# Reading a nanobody interface, edit by edit

The target is a bacterial DUF3168 domain-containing protein.

Target sequence: MSYLNSKQACITHLINNLPSGLTTADIAFENRKFDPSGKDLWLAAYFIPASTEMMGKSATDKDEQRGIFQISVFVSLNSEEFDNAQLTAIDELISAFKYNTQMVYNTQTVTTLESTVNTGSESEAWYQRDVSINYLTFSSR

Starting nanobody, numbered sequentially along its chain: QLQLVESGGGLVQAGGSMRLSCAASRNVIYDPVGWHRQAPGKQRELVAKILFGSIKYADSVKGRFTISRDNTKNTVYLQMNSLKVEDTAVYYCAAFDIRTLENYWGQGTQVTVSS

In silico complex, binder last:
């Protein structure tokens, strides 16, 4: 179908299944202004398409598209309470994006595969962990 | 650009009912829409939202509040029943434009529940 519909399917699913207490105002979207000031916990969402593979050679066969939907979870530094809140949010995200979840937008279906949680990293103001969700979708030729 | 205007707030006795309205400047039938509230000294919290045919409520309002949408009037409603003093807050209408990934907020309407 399209990369746009696949991205929107992932974002729609995230918005429908946000960790407790979060709203769309707590999400940094690609190429959008976002100010995290004053927040204890916030997210960044990235749509990272990787490959398109043909599933047959006829005009009616579909192409397989794979990629990663990454959700980065940020918390304030220097508090055990925030570390626990970060991991709690990550647990909720993993549950919402568990293997074989169907995410739909404008007739495009994107299916989740395995998820991974990356090692945390520290910036000047934030501690970050990433949830990387592999996905699969099909498109008509 | 999307503009949201809330109305219907005011003073109500505990146990009473009130209906909030949010008029949108354009059709929001495909946009996530919802109601949030902020009590004095507290963070703004989600109350209810409509997302592509699913409806979610905060645990504190389930069974008492109902969100709905009238697409012919570009209006989102929050019906609040069995109101409690802890429901006192400024209520904000919110919409998210899924195509542009931008958030829009109304200016808020005060709801005061007296005992």

All structures and binding effects described here are computed, not measured.

## The CDR2 and CDR3 loops

The binder's Ser54, in CDR2, has no lasting contact with the target. Which way does predicted binding move with Ser54 to Val? Downward, so the starting design remains the current lead. The variant cannot be placed reliably on the target, which leaves the drop unexplained.

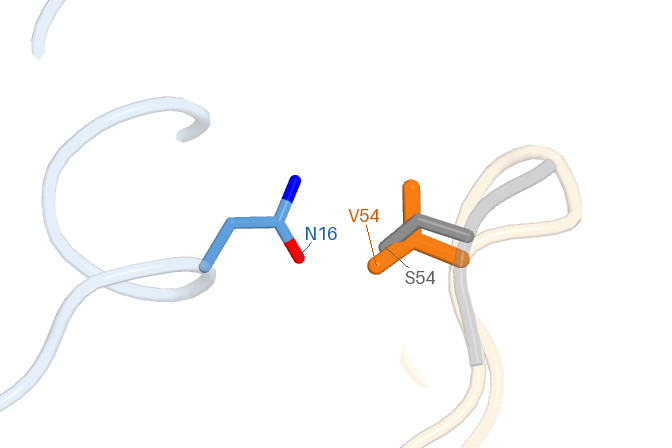
Ser54 to Val near target Asn16, with the old side chain gray, the new one orange and the target's residues blue. Only one of the repeated predictions is pictured each time, with dashes for its possible hydrogen bonds; the text goes by what most predictions agree on, which may be fewer bonds.

In CDR3, Leu101 rests against target Ile11, Phe29 and Arg32. Would Leu101 to Ile tighten or loosen the grip? It is predicted to loosen it, and no dependable pose emerges. Isoleucine branches closer to the backbone than leucine, a shape that may fit this patch poorly.

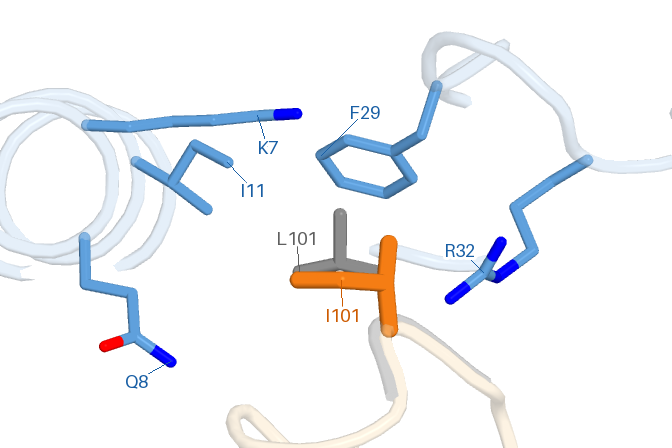
Leu101 to Ile among target Lys7, Gln8, Ile11, Phe29 and Arg32.

The binder's Ile98 makes a backbone hydrogen bond with target Gln8. Is Ile98 to Thr harmful to binding? No, it is predicted to be about neutral, and the current lead stays. Threonine keeps the bond and touches target Ile15. The binder's Tyr30 gains contacts with target Thr12, Tyr105 and Asn106, while its Leu101 leaves target Ile11 and its Asn103 loses hydrogen bonding to target Thr24. These changes may cancel out.

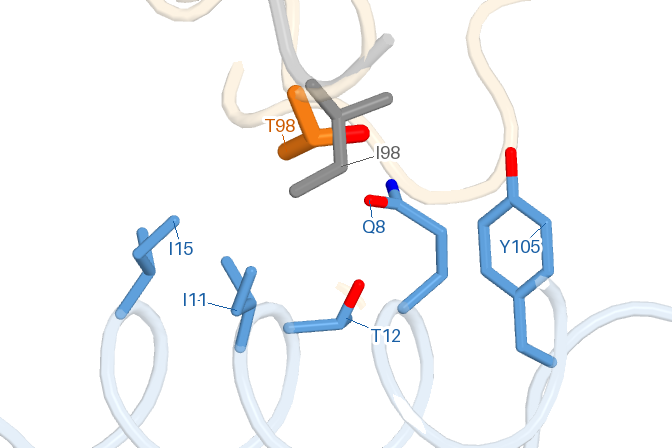
Ile98 to Thr with target Gln8, Ile11, Thr12, Ile15 and Tyr105.

Pairing Ser54 to Arg with Leu101 to Ile replaces both the unengaged serine and the leucine lying on target Ile11, Phe29 and Arg32. Should this count as a downgrade from the current lead? Yes, a large predicted one, with no trustworthy pose. Since the isoleucine alone costs less, the long, charged arginine probably adds to the harm.

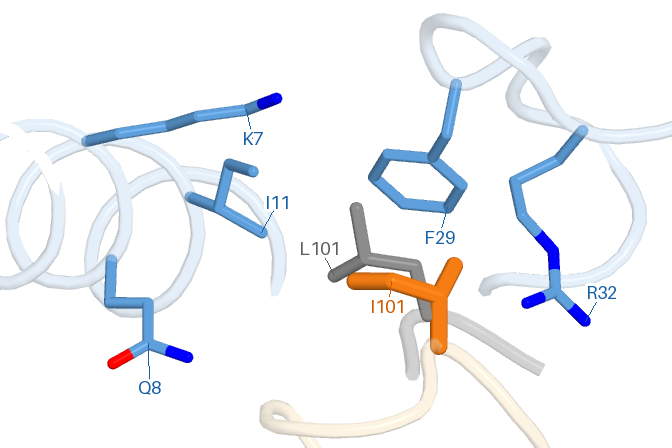
Leu101 to Ile, one edit of the pair, beside target Ile11, Phe29 and Arg32.

The binder's Phe96 sits against target Ile15, Thr24 and Phe29. Which binds more strongly, the Phe96 to Tyr variant or the current lead? The current lead, by a wide predicted margin. The variant's placement is uncertain, but tyrosine's extra hydroxyl may lack room or a partner in this largely hydrophobic spot.

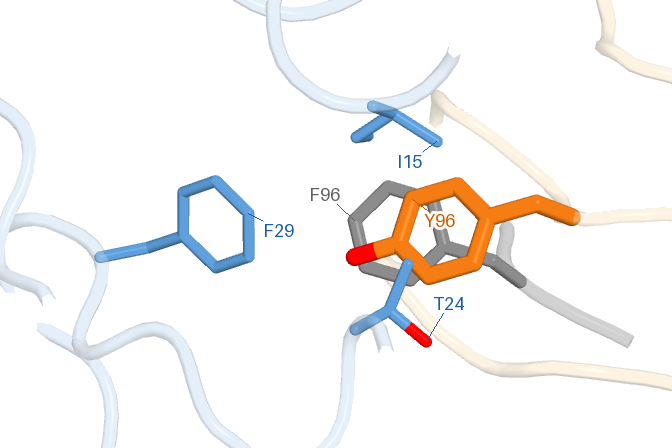
Phe96 to Tyr facing target Ile15, Thr24 and Phe29.

## Around target Ile15 and Asn16

Pro32, in CDR1, only grazes target Ile15. Does Pro32 to Ala raise, lower or preserve binding? It raises predicted binding, and this variant becomes the current lead. Alanine is just as marginal a contact, but in CDR2, Leu51 now meets target Thr12 and Phe52 meets target Tyr105. Removing proline's backbone constraint may let the neighbouring loop settle closer.

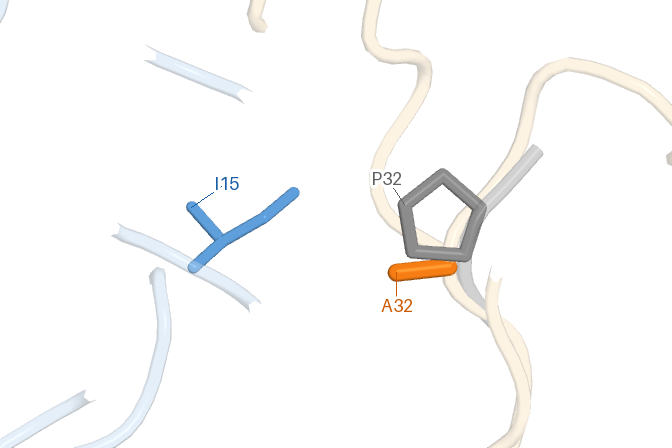
Pro32 to Ala near target Ile15.

The binder's Leu51 now lies across target Thr12, Ile15 and Asn16. In which direction does Leu51 to Gln take binding? Downward in the prediction, so leucine stays. Glutamine hydrogen-bonds to target Thr12 and Asn16 and still touches Ile15, and the binder's Ile98 gains packing against target Gln8. However, the binder's Phe52 comes away from target Thr12 and Tyr105. The new bonds, which must compete with water, apparently do not repay that loss.

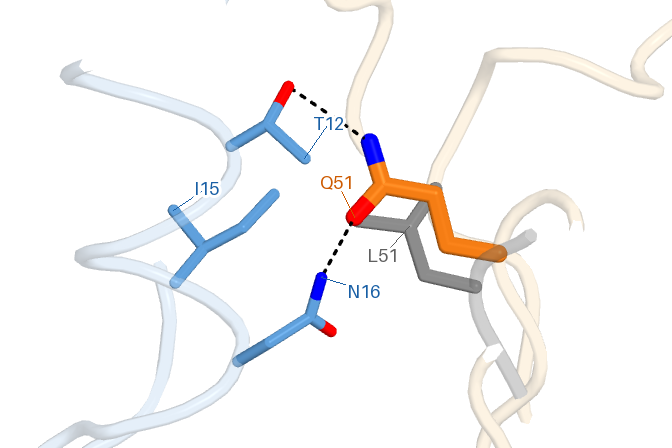
Leu51 to Gln with target Thr12, Ile15 and Asn16.

The binder's Phe96 covers target Ile15, Thr24 and Phe29, while its Leu101 touches target Ile11 and Phe29. Would Phe96 to Tyr with Leu101 to Val tighten or loosen the hold? The modelled hold loosens greatly, and no reliable pose is found. The tyrosine, already costly alone, could account for this, so valine's share is unknown.

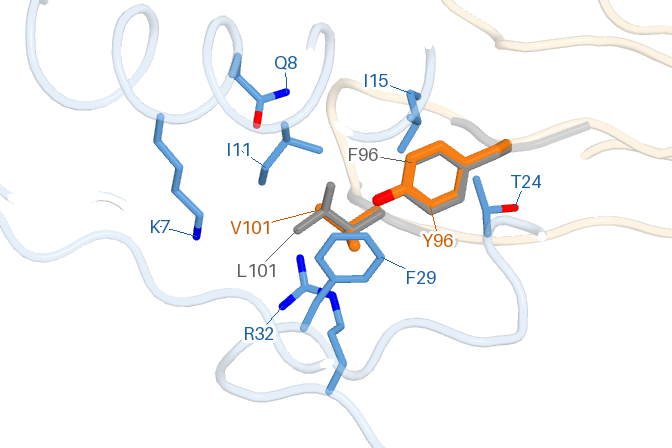
Phe96 to Tyr and Leu101 to Val, laid onto the earlier design's pose, near target Ile11, Ile15, Thr24 and Phe29.

In the current lead, Ser54 just brushes target Asn16. Is Ser54 to Val deleterious here? No, it is predicted to be advantageous, and it joins Ala32 in the current lead. Valine packs against target Asn16. The same edit hurts the starting design, which differs only at position 32, so Ala32 may position CDR2 where a small hydrophobic side chain becomes useful.

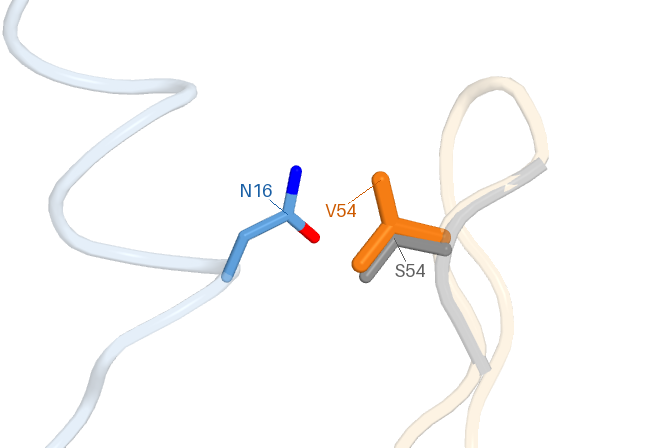
Ser54 to Val beside target Asn16.

## From target Tyr105 across to Phe29

The binder's Phe52 leans on target Thr12 and Tyr105, and its Phe96 on target Ile15, Thr24 and Phe29. Is Phe52 to Tyr with Phe96 to His a step down from the current lead? Yes, a steep one in the prediction, without a credible pose. Both rings become more polar, which may suit these surfaces poorly, though neither edit can be singled out.

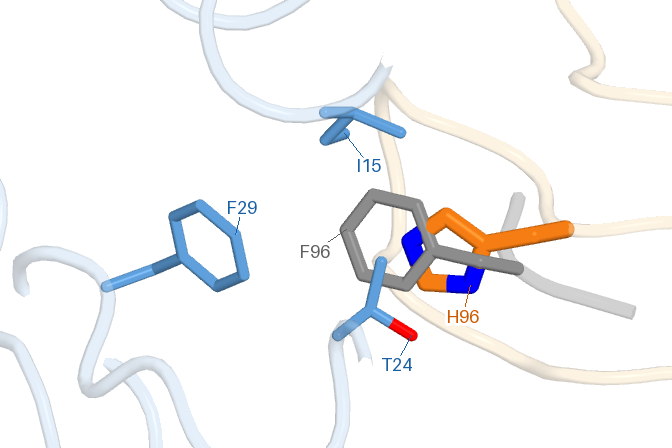
Phe96 to His, one edit of the pair, with target Ile15, Thr24 and Phe29.

The binder's Lys56 hydrogen-bonds to the backbone of target Asn16, and its Leu101 contacts target Ile11 and Phe29. Which binds more strongly, the current lead or a variant with Lys56 to Asn and Leu101 to Tyr? The variant is predicted to be far stronger and becomes the current lead.

Asn56 keeps the bond to the target's backbone. Tyr101 lies against target Lys7, Phe29 and Arg32 and hydrogen-bonds to target Gln8. Elsewhere, the binder's Lys49 gains packing with target Ile15, and its Asn103 loses a bond to the backbone of target Thr24. A broad ring with a polar tip plausibly suits the mixed surface around position 101, but the credit belongs to the two edits together.

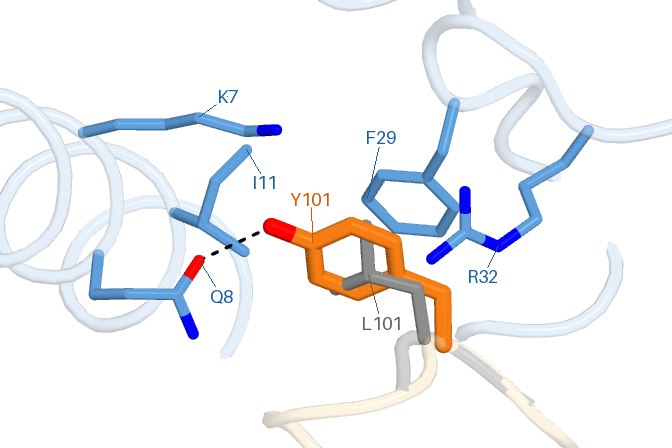
Leu101 to Tyr among target Lys7, Gln8, Ile11, Phe29 and Arg32.

## Along the target helix

The binder's Ile98 now touches target Ile11 as well as making its backbone bond with target Gln8. Does Ile98 to Thr raise, lower or preserve binding in this setting? It sharply lowers predicted binding, so isoleucine stays. The bond survives, but the contact with Ile11 disappears. Ile98 lacks that contact in the starting design, which may be why the same edit is neutral there.

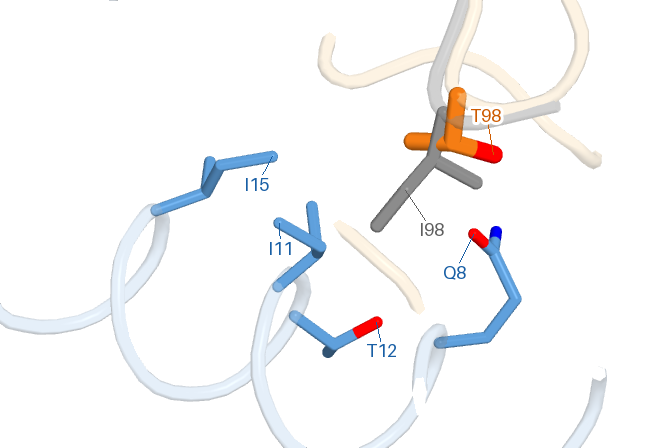
Ile98 to Thr with target Gln8, Ile11, Thr12 and Ile15.

The binder's Phe96 still rests on target Ile15, Thr24 and Phe29. Which way does binding go with Phe96 to Asn? Far downward in the prediction, with no convincing pose. A small polar amide probably cannot replace the ring's hydrophobic surface.

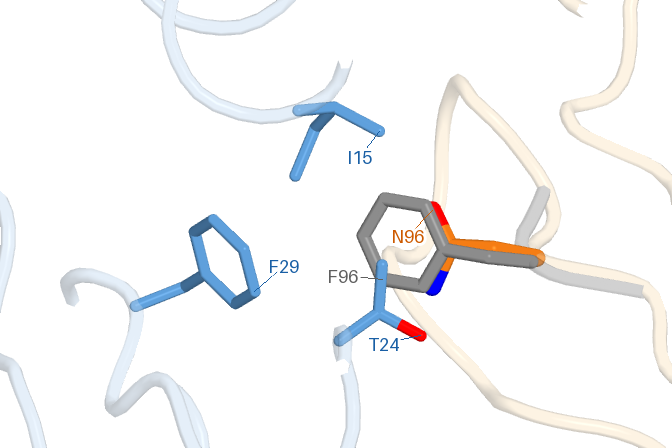
Phe96 to Asn, laid onto the earlier design's pose, beside target Ile15, Thr24 and Phe29.

The binder's Val54 sits against target Asn16. Would Val54 to Lys tighten or loosen the grip? It is expected to loosen it, so valine stays. Lysine keeps that contact and adds a hydrogen bond to target Asn17, but the binder loses packing between its Lys49 and target Ile15 and between its Leu51 and target Thr12. Accommodating the long, charged side chain may shift CDR2.

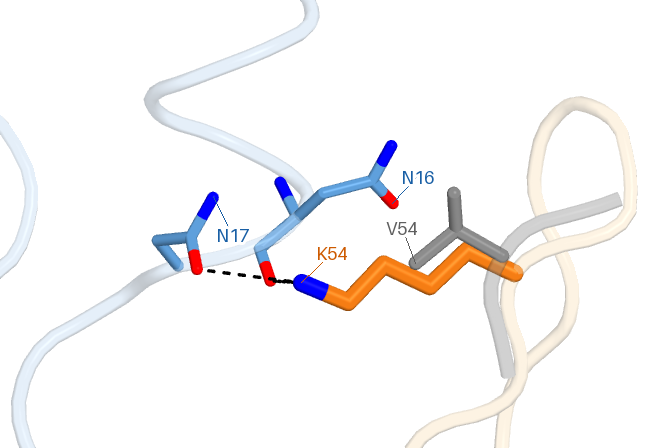
Val54 to Lys near target Asn16 and Asn17.

In CDR2, Leu51 spans target Thr12, Ile15 and Asn16, and Phe52 meets target Thr12 and Tyr105. Is Leu51 to Val with Phe52 to Met deleterious? Yes, predicted binding falls greatly, and neither edit is kept. Methionine retains the ring's partners. Valine touches target Ile15 and Asn16 and adds a backbone hydrogen bond with Asn16, but no longer reaches Thr12. The binder's Lys49 loses its packing with target Ile15 and its Asn56 loses the bond to target Asn16, although its Asn103 picks up target Ala25. Smaller side chains may cover the helix less well, but their separate effects are unknown.

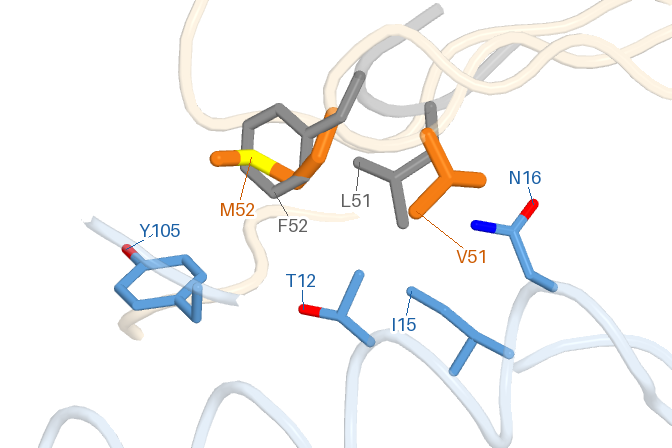
Leu51 to Val and Phe52 to Met with target Thr12, Ile15, Asn16 and Tyr105.

## The whole interface

The best design in the series carries Pro32 to Ala, Ser54 to Val, Lys56 to Asn and Leu101 to Tyr. Its interface is modelled with confidence, and its predicted binding is far better than that of the starting design.

Final sequence: QLQLVESGGGLVQAGGSMRLSCAASRNVIYDAVGWHRQAPGKQRELVAKILFGVINYADSVKGRFTISRDNTKNTVYLQMNSLKVEDTAVYYCAAFDIRTYENYWGQGTQVTVSS

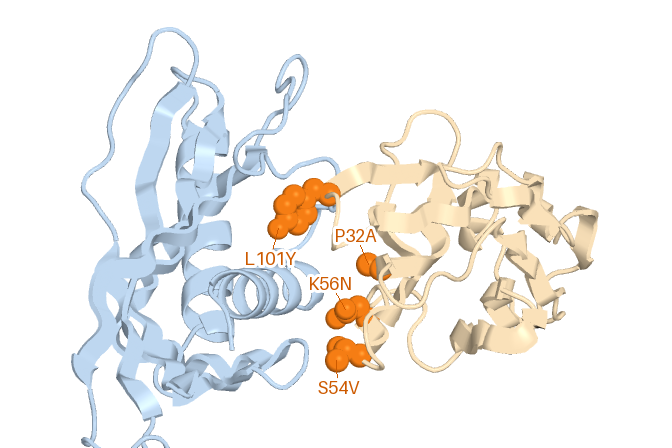
The final complex, with the target pale blue, the binder pale orange and the side chains that differ from the start as orange spheres.

In CDR3, the predictions favor phenylalanine at 96 against target Ile15, Thr24 and Phe29, and hydrophobic isoleucine at 98 against target Ile11. They also favor tyrosine at 101, seen only together with Asn56, reaching target Lys7, Gln8, Phe29 and Arg32. The binder's Thr100 and Asn103 add hydrogen bonds to target Arg32 and Thr24, respectively.

In CDR2, they favor hydrophobic Leu51 and Phe52 over target Thr12, Ile15, Asn16 and Tyr105, and a compact valine at 54 once alanine occupies position 32. The binder's Lys49 and Asn56 hydrogen-bond to the target's backbone alongside them.

The predictions argue against more polar side chains at 96, isoleucine at 101, long positively charged residues at 54, and hydrogen bonds gained at the cost of CDR2 packing. At positions 54 and 98, an edit's predicted value depends on the rest of the binder, so it is worth judging again whenever the current lead changes.